# Reshaping a nanobody against UPF0225 protein A5662_02430

The target is UPF0225 protein A5662_02430, from Actinomycetes: MSATDECPCGSGEQFGRCCLPLHAGERQAATAEELMRSRYSAYAVGDLDYVWRTWHPRTRPETLNPSDDVWTGLEILDAVAGQPDDDMGVVEFRAHYRRNRRTGVVHERSRFAVRARRWLYVDGELFA

The starting nanobody, numbered sequentially along its chain, is: ELQLVESGGGLVQAGGSLTVSCAASGRTRIGSIMGWSRQAPGKERELVAGIAPFGLTFYADTVKGRFTISRDNAKNTLYLQMNSLKPEDTAMYYCAAARDFYDKDEVLYWGQGTQVTVSG

The two are predicted to dock like this:
Amino acid sequence: MSATDECPCGSGEQFGRCCLPLHAGERQAATAEELMRSRYSAYAVGDLDYVWRTWHPRTRPETLNPSDDVWTGLEILDAVAGQPDDDMGVVEFRAHYRRNRRTGVVHERSRFAVRARRWLYVDGELFA
Amino acid sequence: ELQLVESGGGLVQAGGSLTVSCAASGRTRIGSIMGWSRQAPGKERELVAGIAPFGLTFYADTVKGRFTISRDNAKNTLYLQMNSLKPEDTAMYYCAAARDFYDKDEVLYWGQGTQVTVSG
Repeated sequence: MSATDECPCGSGEQFGRCCLPLHAGERQAATAEELMRSRYSAYAVGDLDYVWRTWHPRTRPETLNPSDDVWTGLEILDAVAGQPDDDMGVVEFRAHYRRNRRTGVVHERSRFAVRARRWLYVDGELFA
Repeated sequence: ELQLVESGGGLVQAGGSLTVSCAASGRTRIGSIMGWSRQAPGKERELVAGIAPFGLTFYADTVKGRFTISRDNAKNTLYLQMNSLKPEDTAMYYCAAARDFYDKDEVLYWGQGTQVTVSG
């Protein structure tokens, strides 16, 4: 993934001016939605360190093993709270993928919380 | 409400293989992390393996390389393939789903368990 490629998160911005600075630690997500988009981009480019670092310590696994899924799109369906002055937020989304020549969708309503002035992913609920 | 029903437990010889499955049913949402825990007699439940919605997996050190967790989202079914089984793997195996990890006393849905006994 080049910095001049379109960001996987679907913002319409170049990766280098969208999610890459967050992955690099140069900037923090200002909102829960921005965090969700940046974590999706991290999944799409295979940056599991960013996924782990932005996962709430109380809920994250100690280690993570990659999946073979290829992430092909993100739709944000709803965002509740999660603004810069909030301490929690909810983002509902659909993440599209391809696995072994089949397509699939992860539809999740995810919770985010602020800890030490940083937005972190906490957990979520999957929809069928 | 979410119901978790395990199946596939049984007796198996050391070195053998066994697959257990967990069917999730009901009208409620499934937690974002599903997994397997086990409890041997006289011991605390321990996490064995888990799978997150984006397909990321994690395993206890004692089962790495021998056990494989997978999830069929279309069927709401979780699988644990257990290979190279040892007598110390003998335990009641519980399927679990977590909707909320903020409350220590909440949020794991548990199945009733399926017994795996490894002899020999």

All structures and shifts in binding described here come from computation, and none has been checked by experiment.

## Step 1: F54→M/Y102→N

In the binder's CDR2, F54 nestles among target Y40, Y43, W71, F93 and A95, while Y102 in CDR3 has no lasting partner. What happens when they become methionine and asparagine?

Prediction: The pair comes out ahead and becomes the current lead. M54 lies against target Y43, W71, A95 and V106, and N102 hydrogen-bonds to the backbone of target R58, T59 and R60. Binder I30 also gains side-chain contact with target L126. The new hydrogen bonds plausibly help, though neither replacement can be credited alone.

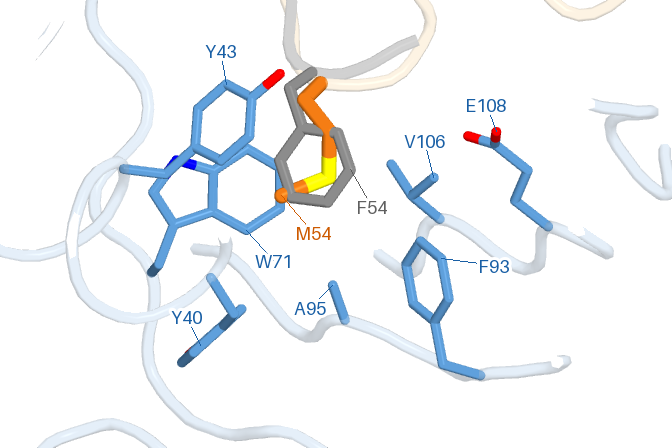
F54→M near target Y43, W71 and V106, with the old side chain gray, the new one orange and target residues blue. Throughout, dashed lines are the polar contacts of just the one model drawn; the discussion ignores those that don't recur across predictions.

## Step 2: I33→L/T57→Y

Binder I33 in CDR1 grazes target W55, and T57 in CDR2 hydrogen-bonds through its backbone to target N65. How do leucine and tyrosine fare in their places?

Prediction: Computed affinity falls sharply, and the pair is dropped. No reliable bound arrangement emerges, so there are no new contacts to read. A bulky tyrosine might disturb the backbone pairing, but the leucine could also be responsible.

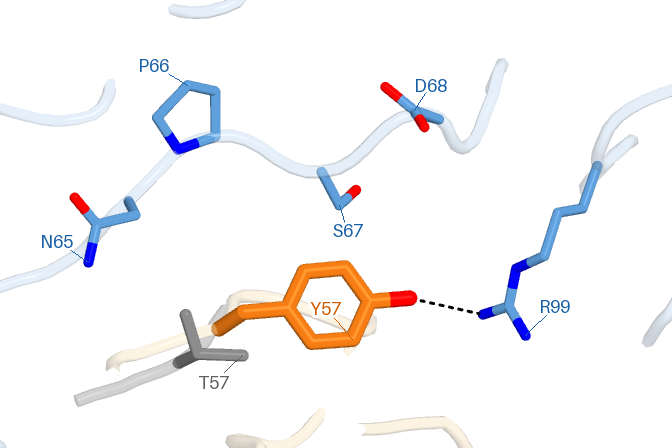
T57→Y beside target N65, P66 and S67.

## Step 3: R29→S/N102→E

R29 in the binder's CDR1 forms a salt bridge with target E125 and leans on F127. Binder N102 bonds to the target backbone from R58 to R60. What do serine and glutamate do here?

Prediction: The calculation disfavors them. S29 hydrogen-bonds to E125 and still meets F127, but binder R99 loses its salt bridge to E125. E102 shifts to the backbone of target E62, close to that residue's negative charge. Repulsion and the lost asparagine bonds may both contribute.

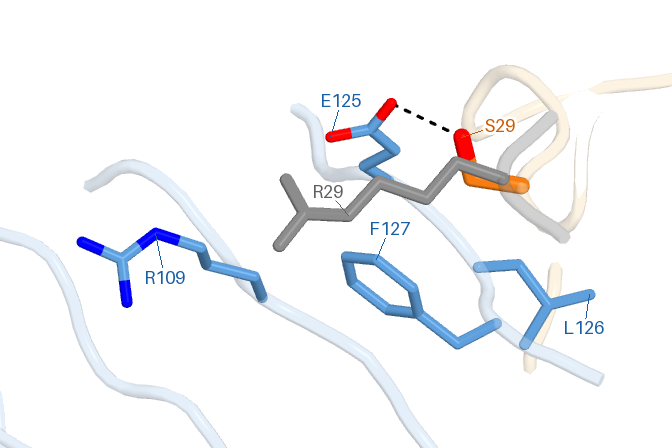
R29→S with target E125 and F127.

## Step 4: L56→I

Binder L56 in CDR2 sits among target Y43, L48, L64 and P66. Does it matter if leucine becomes its isomer, isoleucine?

Prediction: This variant is predicted to bind worse, so leucine stays. I56 keeps its other neighbors but misses P66, perhaps because branching nearer the backbone alters its reach. Contacts elsewhere also go, including the bond from binder N102 to target R58, so the cost may not be local.

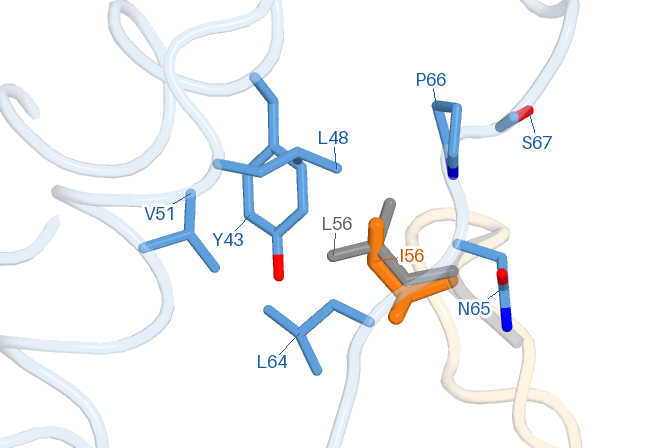
L56→I among target Y43, L48, L64 and P66.

## Step 5: R29→F

What if binder R29, paired with target E125 and resting on F127, becomes an uncharged, aromatic phenylalanine?

Prediction: The replacement is expected to weaken binding and is set aside. F29 turns to target L126, touching it and pairing backbones. The salt bridge disappears, as do hydrogen bonds from binder S32 to target G124 and binder N102 to target R58. This wider disturbance may matter more than the missing charge.

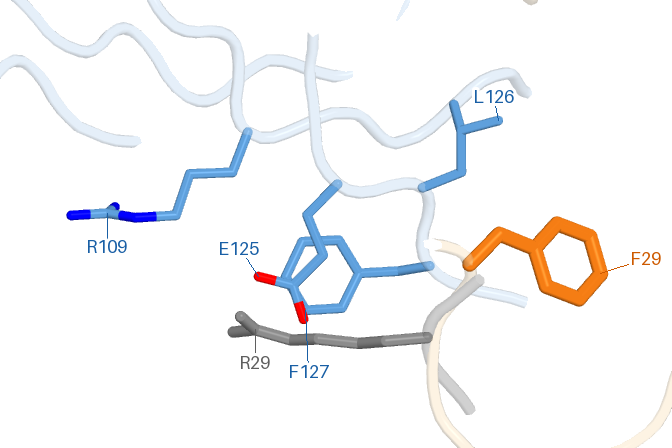
R29→F near target E125, L126 and F127.

## Step 6: D100→S

In CDR3, binder D100 touches target T59 and lies near another acid, target D123. What follows from putting serine there?

Prediction: Modelled affinity rises, and S100 joins M54 and N102 in the current lead. Serine stays against T59 and adds a hydrogen bond to its backbone. A small, neutral hydroxyl probably suits this spot because it can donate that bond without repelling D123.

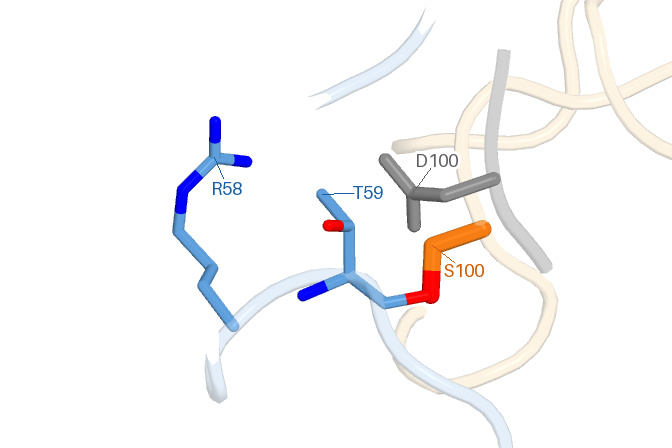
D100→S beside target R58 and T59.

## Step 7: R29→Y/S100→R

Binder R29 contacts target E125 and F127, while binder S100 bonds to the backbone of target T59. Where do tyrosine at 29 and arginine at 100 leave the design?

Prediction: It comes out far behind the current lead. Y29 touches E125 without a salt bridge. R100 lies along target R58 and T59 and bonds to the R58 backbone, which binder N102 releases. The long, positive side chain may be displacing its neighbor, although this step alone cannot apportion the loss.

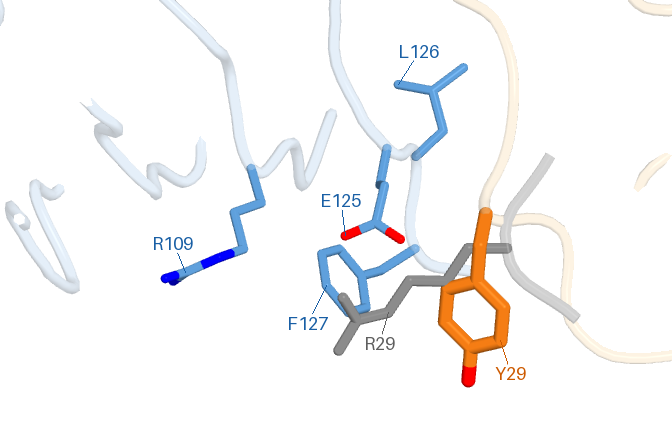
R29→Y with target R109, E125 and F127.

## Step 8: L56→I

With serine now at 100, binder L56 still rests among target Y43, L48, L64 and P66. How does isoleucine compare in this setting?

Prediction: Computed binding is about unchanged, and leucine is retained. I56 again misses P66, but this time nothing is lost elsewhere. That suggests the P66 contact alone does not explain the setback in step 4.

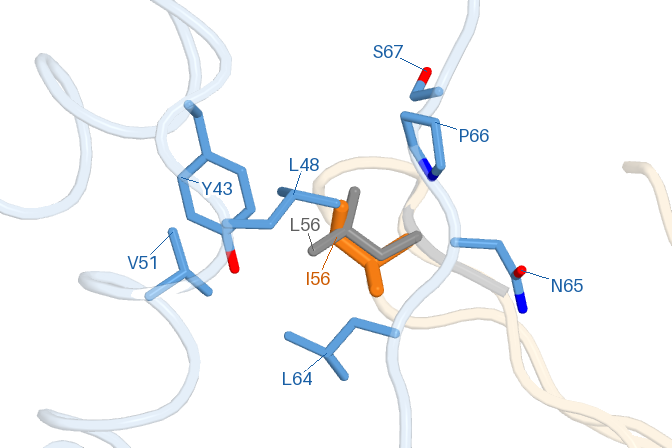
L56→I surrounded by target Y43, L48, V51, L64 and P66.

## Step 9: R29→S/I30→V

Next to binder R29 and its salt bridge to target E125, I30 lies against target L126 and pairs with its backbone. What comes of shortening these CDR1 residues to serine and valine?

Prediction: The calculation finds little difference, and the current lead stands. S29 hydrogen-bonds to E125 and touches target F127, V30 keeps only the backbone pairing, and binder T28 gains a backbone bond with target A128. The new bonds may offset what the shorter side chains give up.

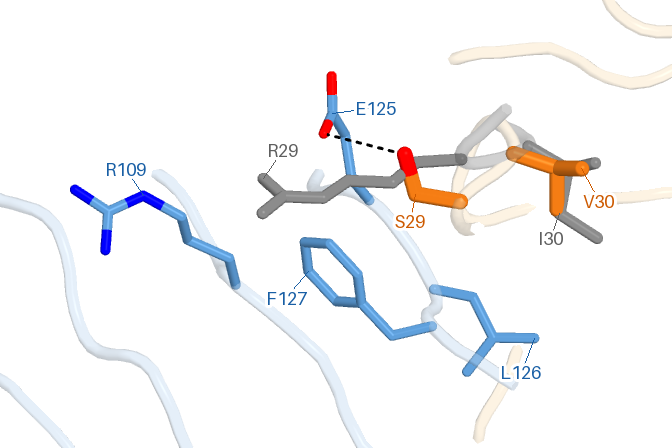
R29→S/I30→V along target E125, L126 and F127.

## Step 10: P53→A

Binder P53 in CDR2 rests against target E108. Does exchanging its rigid ring for alanine change anything?

Prediction: Expected affinity holds roughly level, and proline remains. A53 contacts target L126 instead, and binder S32 gains a hydrogen bond to target Y121. The loop apparently does not depend on proline's stiffness.

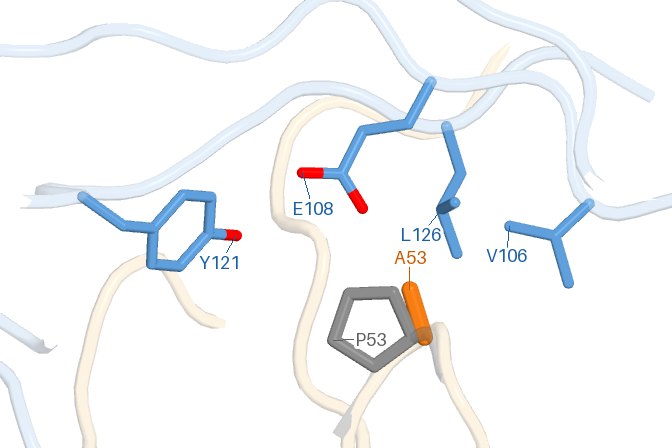
P53→A near target E108, Y121 and L126.

## Step 11: R99→D

In the current lead, R99 of CDR3 forms a salt bridge with target D123 but also sits near positively charged target R111. Which way does reversing its charge tip the balance?

Prediction: Aspartate is predicted to weaken binding and is not kept. D99 still touches D123, now acid against acid, and binder S100 loses its bond to target T59. Complementing D123 seems to matter more than avoiding R111.

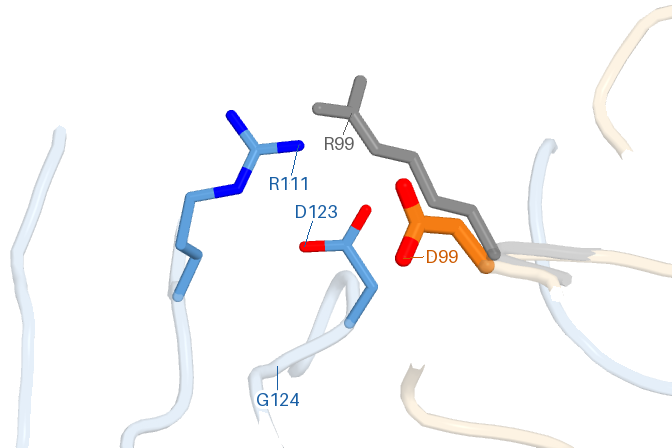
Binder R99→D with target R111, D123 and G124.

## Step 12: M54→I/G55→K

Binder M54 reaches target Y43, W71, F93, A95 and V106, while its CDR2 neighbor G55 only brushes target S67. What is the effect of isoleucine and lysine?

Prediction: The pair is strongly disfavored by the calculation. K55 gains a salt bridge with target D69 and a hydrogen bond to Y97, but approaches the target's positive R99. I54 loses A95 and V106, and binder framework residues R71 and N73 lose their bonds to target R99 and Y97. Poorer packing and repulsion may together outweigh the new salt bridge.

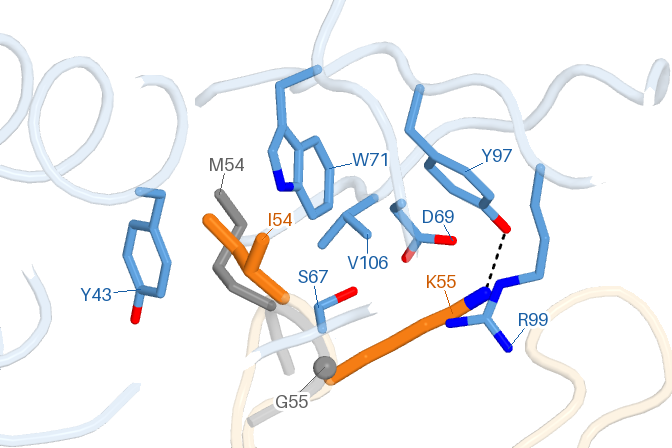
M54→I/G55→K among target Y43, D69, W71, Y97 and R99.

## Step 13: R29→Y

Suppose binder R29, with its contacts to target E125 and F127, becomes tyrosine while S100 stays put. What does this replacement do alone?

Prediction: It is expected to bind about as well, and arginine stays. Y29 merely skims E125, so the salt bridge looks dispensable. The large loss in step 7 therefore points to S100→R, alone or in combination with the tyrosine.

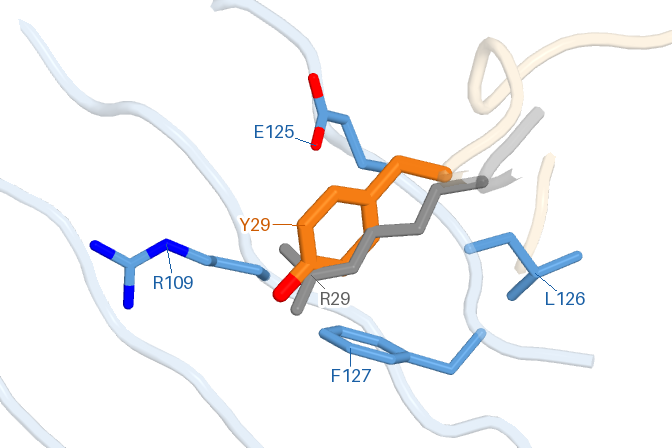
R29→Y beside target E125, L126 and F127.

## Step 14: R29→A/N102→Y

Binder R29 engages target E125 and F127, and binder N102 bonds to the backbone of target R58 and R60. How does alanine at 29 work with the original tyrosine at 102?

Prediction: This design comes out behind. A29 retains only a touch on E125. Y102 leans on target P61 without asparagine's hydrogen bonds, and binder S100 loses its bond to target T59. Since position 29 can tolerate change, the missing CDR3 bonds are the likelier cause.

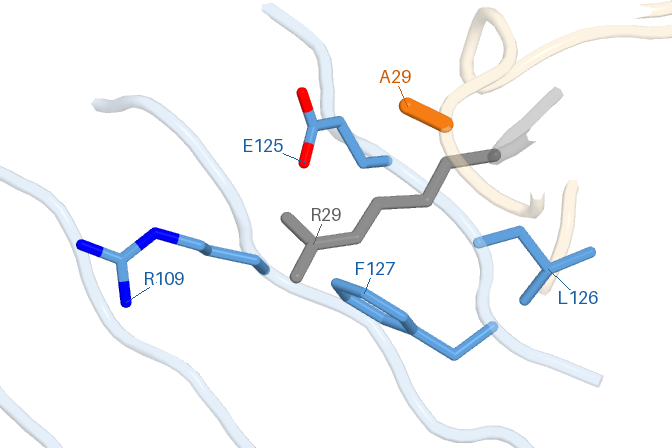
R29→A near target E125 and F127.

## Step 15: R29→M/P53→K

Binder R29 pairs with target E125, and binder P53 meets target E108. With methionine at 29 and lysine at 53, a positive charge moves from CDR1 to CDR2. What is the result?

Prediction: Calculated affinity falls, and neither replacement is adopted. M29 finds no stable partner. K53 lies against target V106 and E108 and bonds to the H107 backbone, yet forms no salt bridge. Its charge may be poorly compensated, but the contacts do not settle the cause.

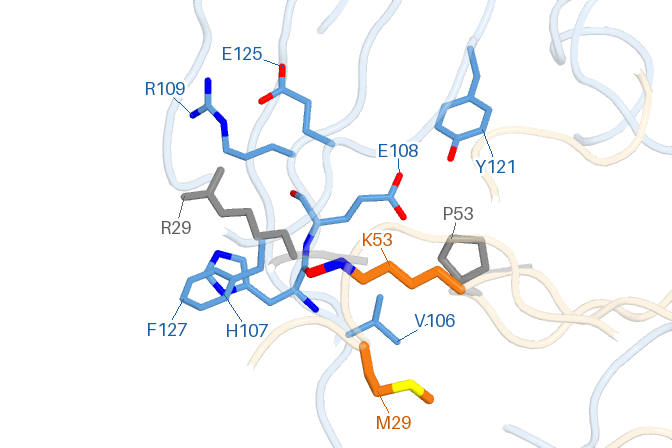
R29→M/P53→K with target V106, H107, E108 and E125.

## Step 16: I30→S

Binder I30 meets target L126 through both its side chain and a backbone hydrogen bond. How does a small, polar serine compare?

Prediction: The two come out about even, and isoleucine is kept. S30 makes no persistent contact with the target. Nothing new visibly compensates, so this CDR1 contact may contribute little.

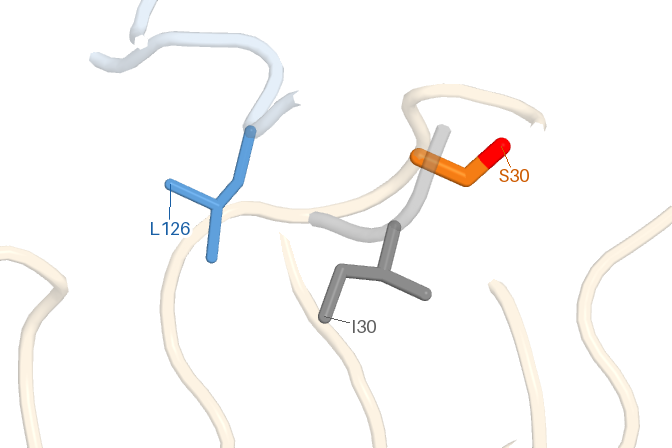
I30→S beside target L126.

## Step 17: A52→D/G55→T

In CDR2, binder A52 lightly touches target W55, and binder G55 just reaches target S67. What happens with aspartate and threonine in these positions?

Prediction: The pair is favored by the calculation and enters the current lead. D52 lies against target Y43 and hydrogen-bonds to it, while T55 bonds to target S67 and D69. Binder I33, M54 and L56 gain contact with target W55, Y40 and V51, respectively, though M54 leaves A95 and V106 and binder N73 releases target Y97. Short polar groups probably satisfy partners that alanine and glycine could not, but their separate contributions are unknown.

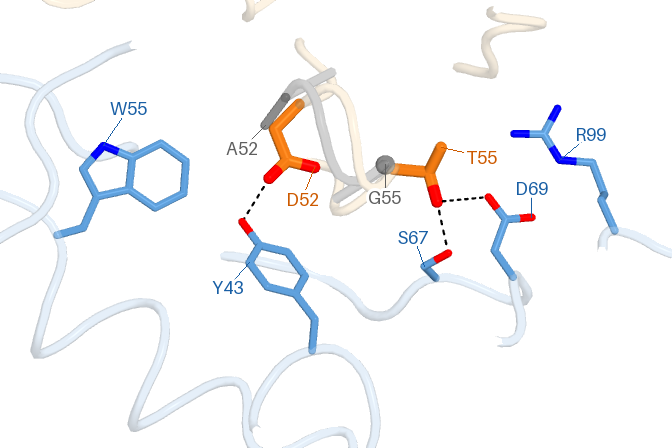
A52→D/G55→T among target Y43, W55, S67 and D69.

## The design with A52→D/F54→M/G55→T/D100→S/Y102→N

The best design overall combines steps 1, 6 and 17 and is predicted to bind far better than the starting nanobody.

Its sequence is: ELQLVESGGGLVQAGGSLTVSCAASGRTRIGSIMGWSRQAPGKERELVAGIDPMTLTFYADTVKGRFTISRDNAKNTLYLQMNSLKPEDTAMYYCAAARSFNDKDEVLYWGQGTQVTVSG

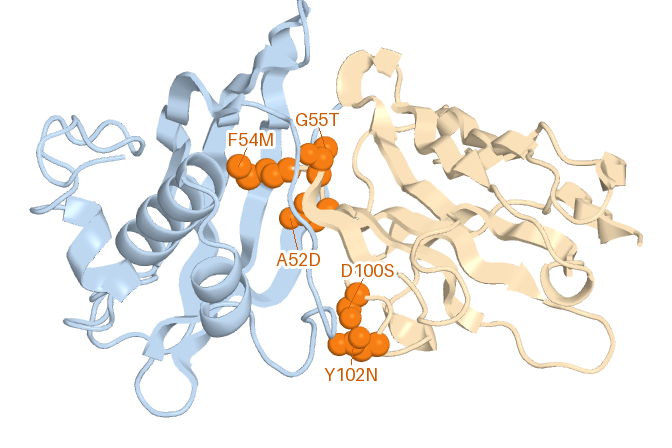
The whole final complex, with the target pale blue, the binder pale orange and side chains that differ from the start as orange spheres.

## What does this target want from a binder?

The predictions favor a CDR2 with hydrophobic side chains flanked by short polar ones. Binder M54 and L56 cover the target's aromatic and aliphatic surface around Y43, W71 and L48. Binder D52 and T55, tested only together, bond to target Y43, S67 and D69, while the T57 backbone pairs with target N65.

In CDR3, they favor small, neutral hydrogen-bonding residues, S100 and N102, against the target backbone from R58 to R60, and arginine over aspartate at binder 99, near target D123 and E125. CDR1 follows the target strand at G124 and L126, but binder positions 29 and 30 accept some variation, as does 53 in CDR2.

The calculations argue against acids at binder 99 or 100 and phenylalanine at 29, and isoleucine at 56 offers no gain. Evidence from paired replacements also cautions against long positive side chains at 53, 55 or 100, glutamate or tyrosine at 102, isoleucine at 54, and I33→L/T57→Y.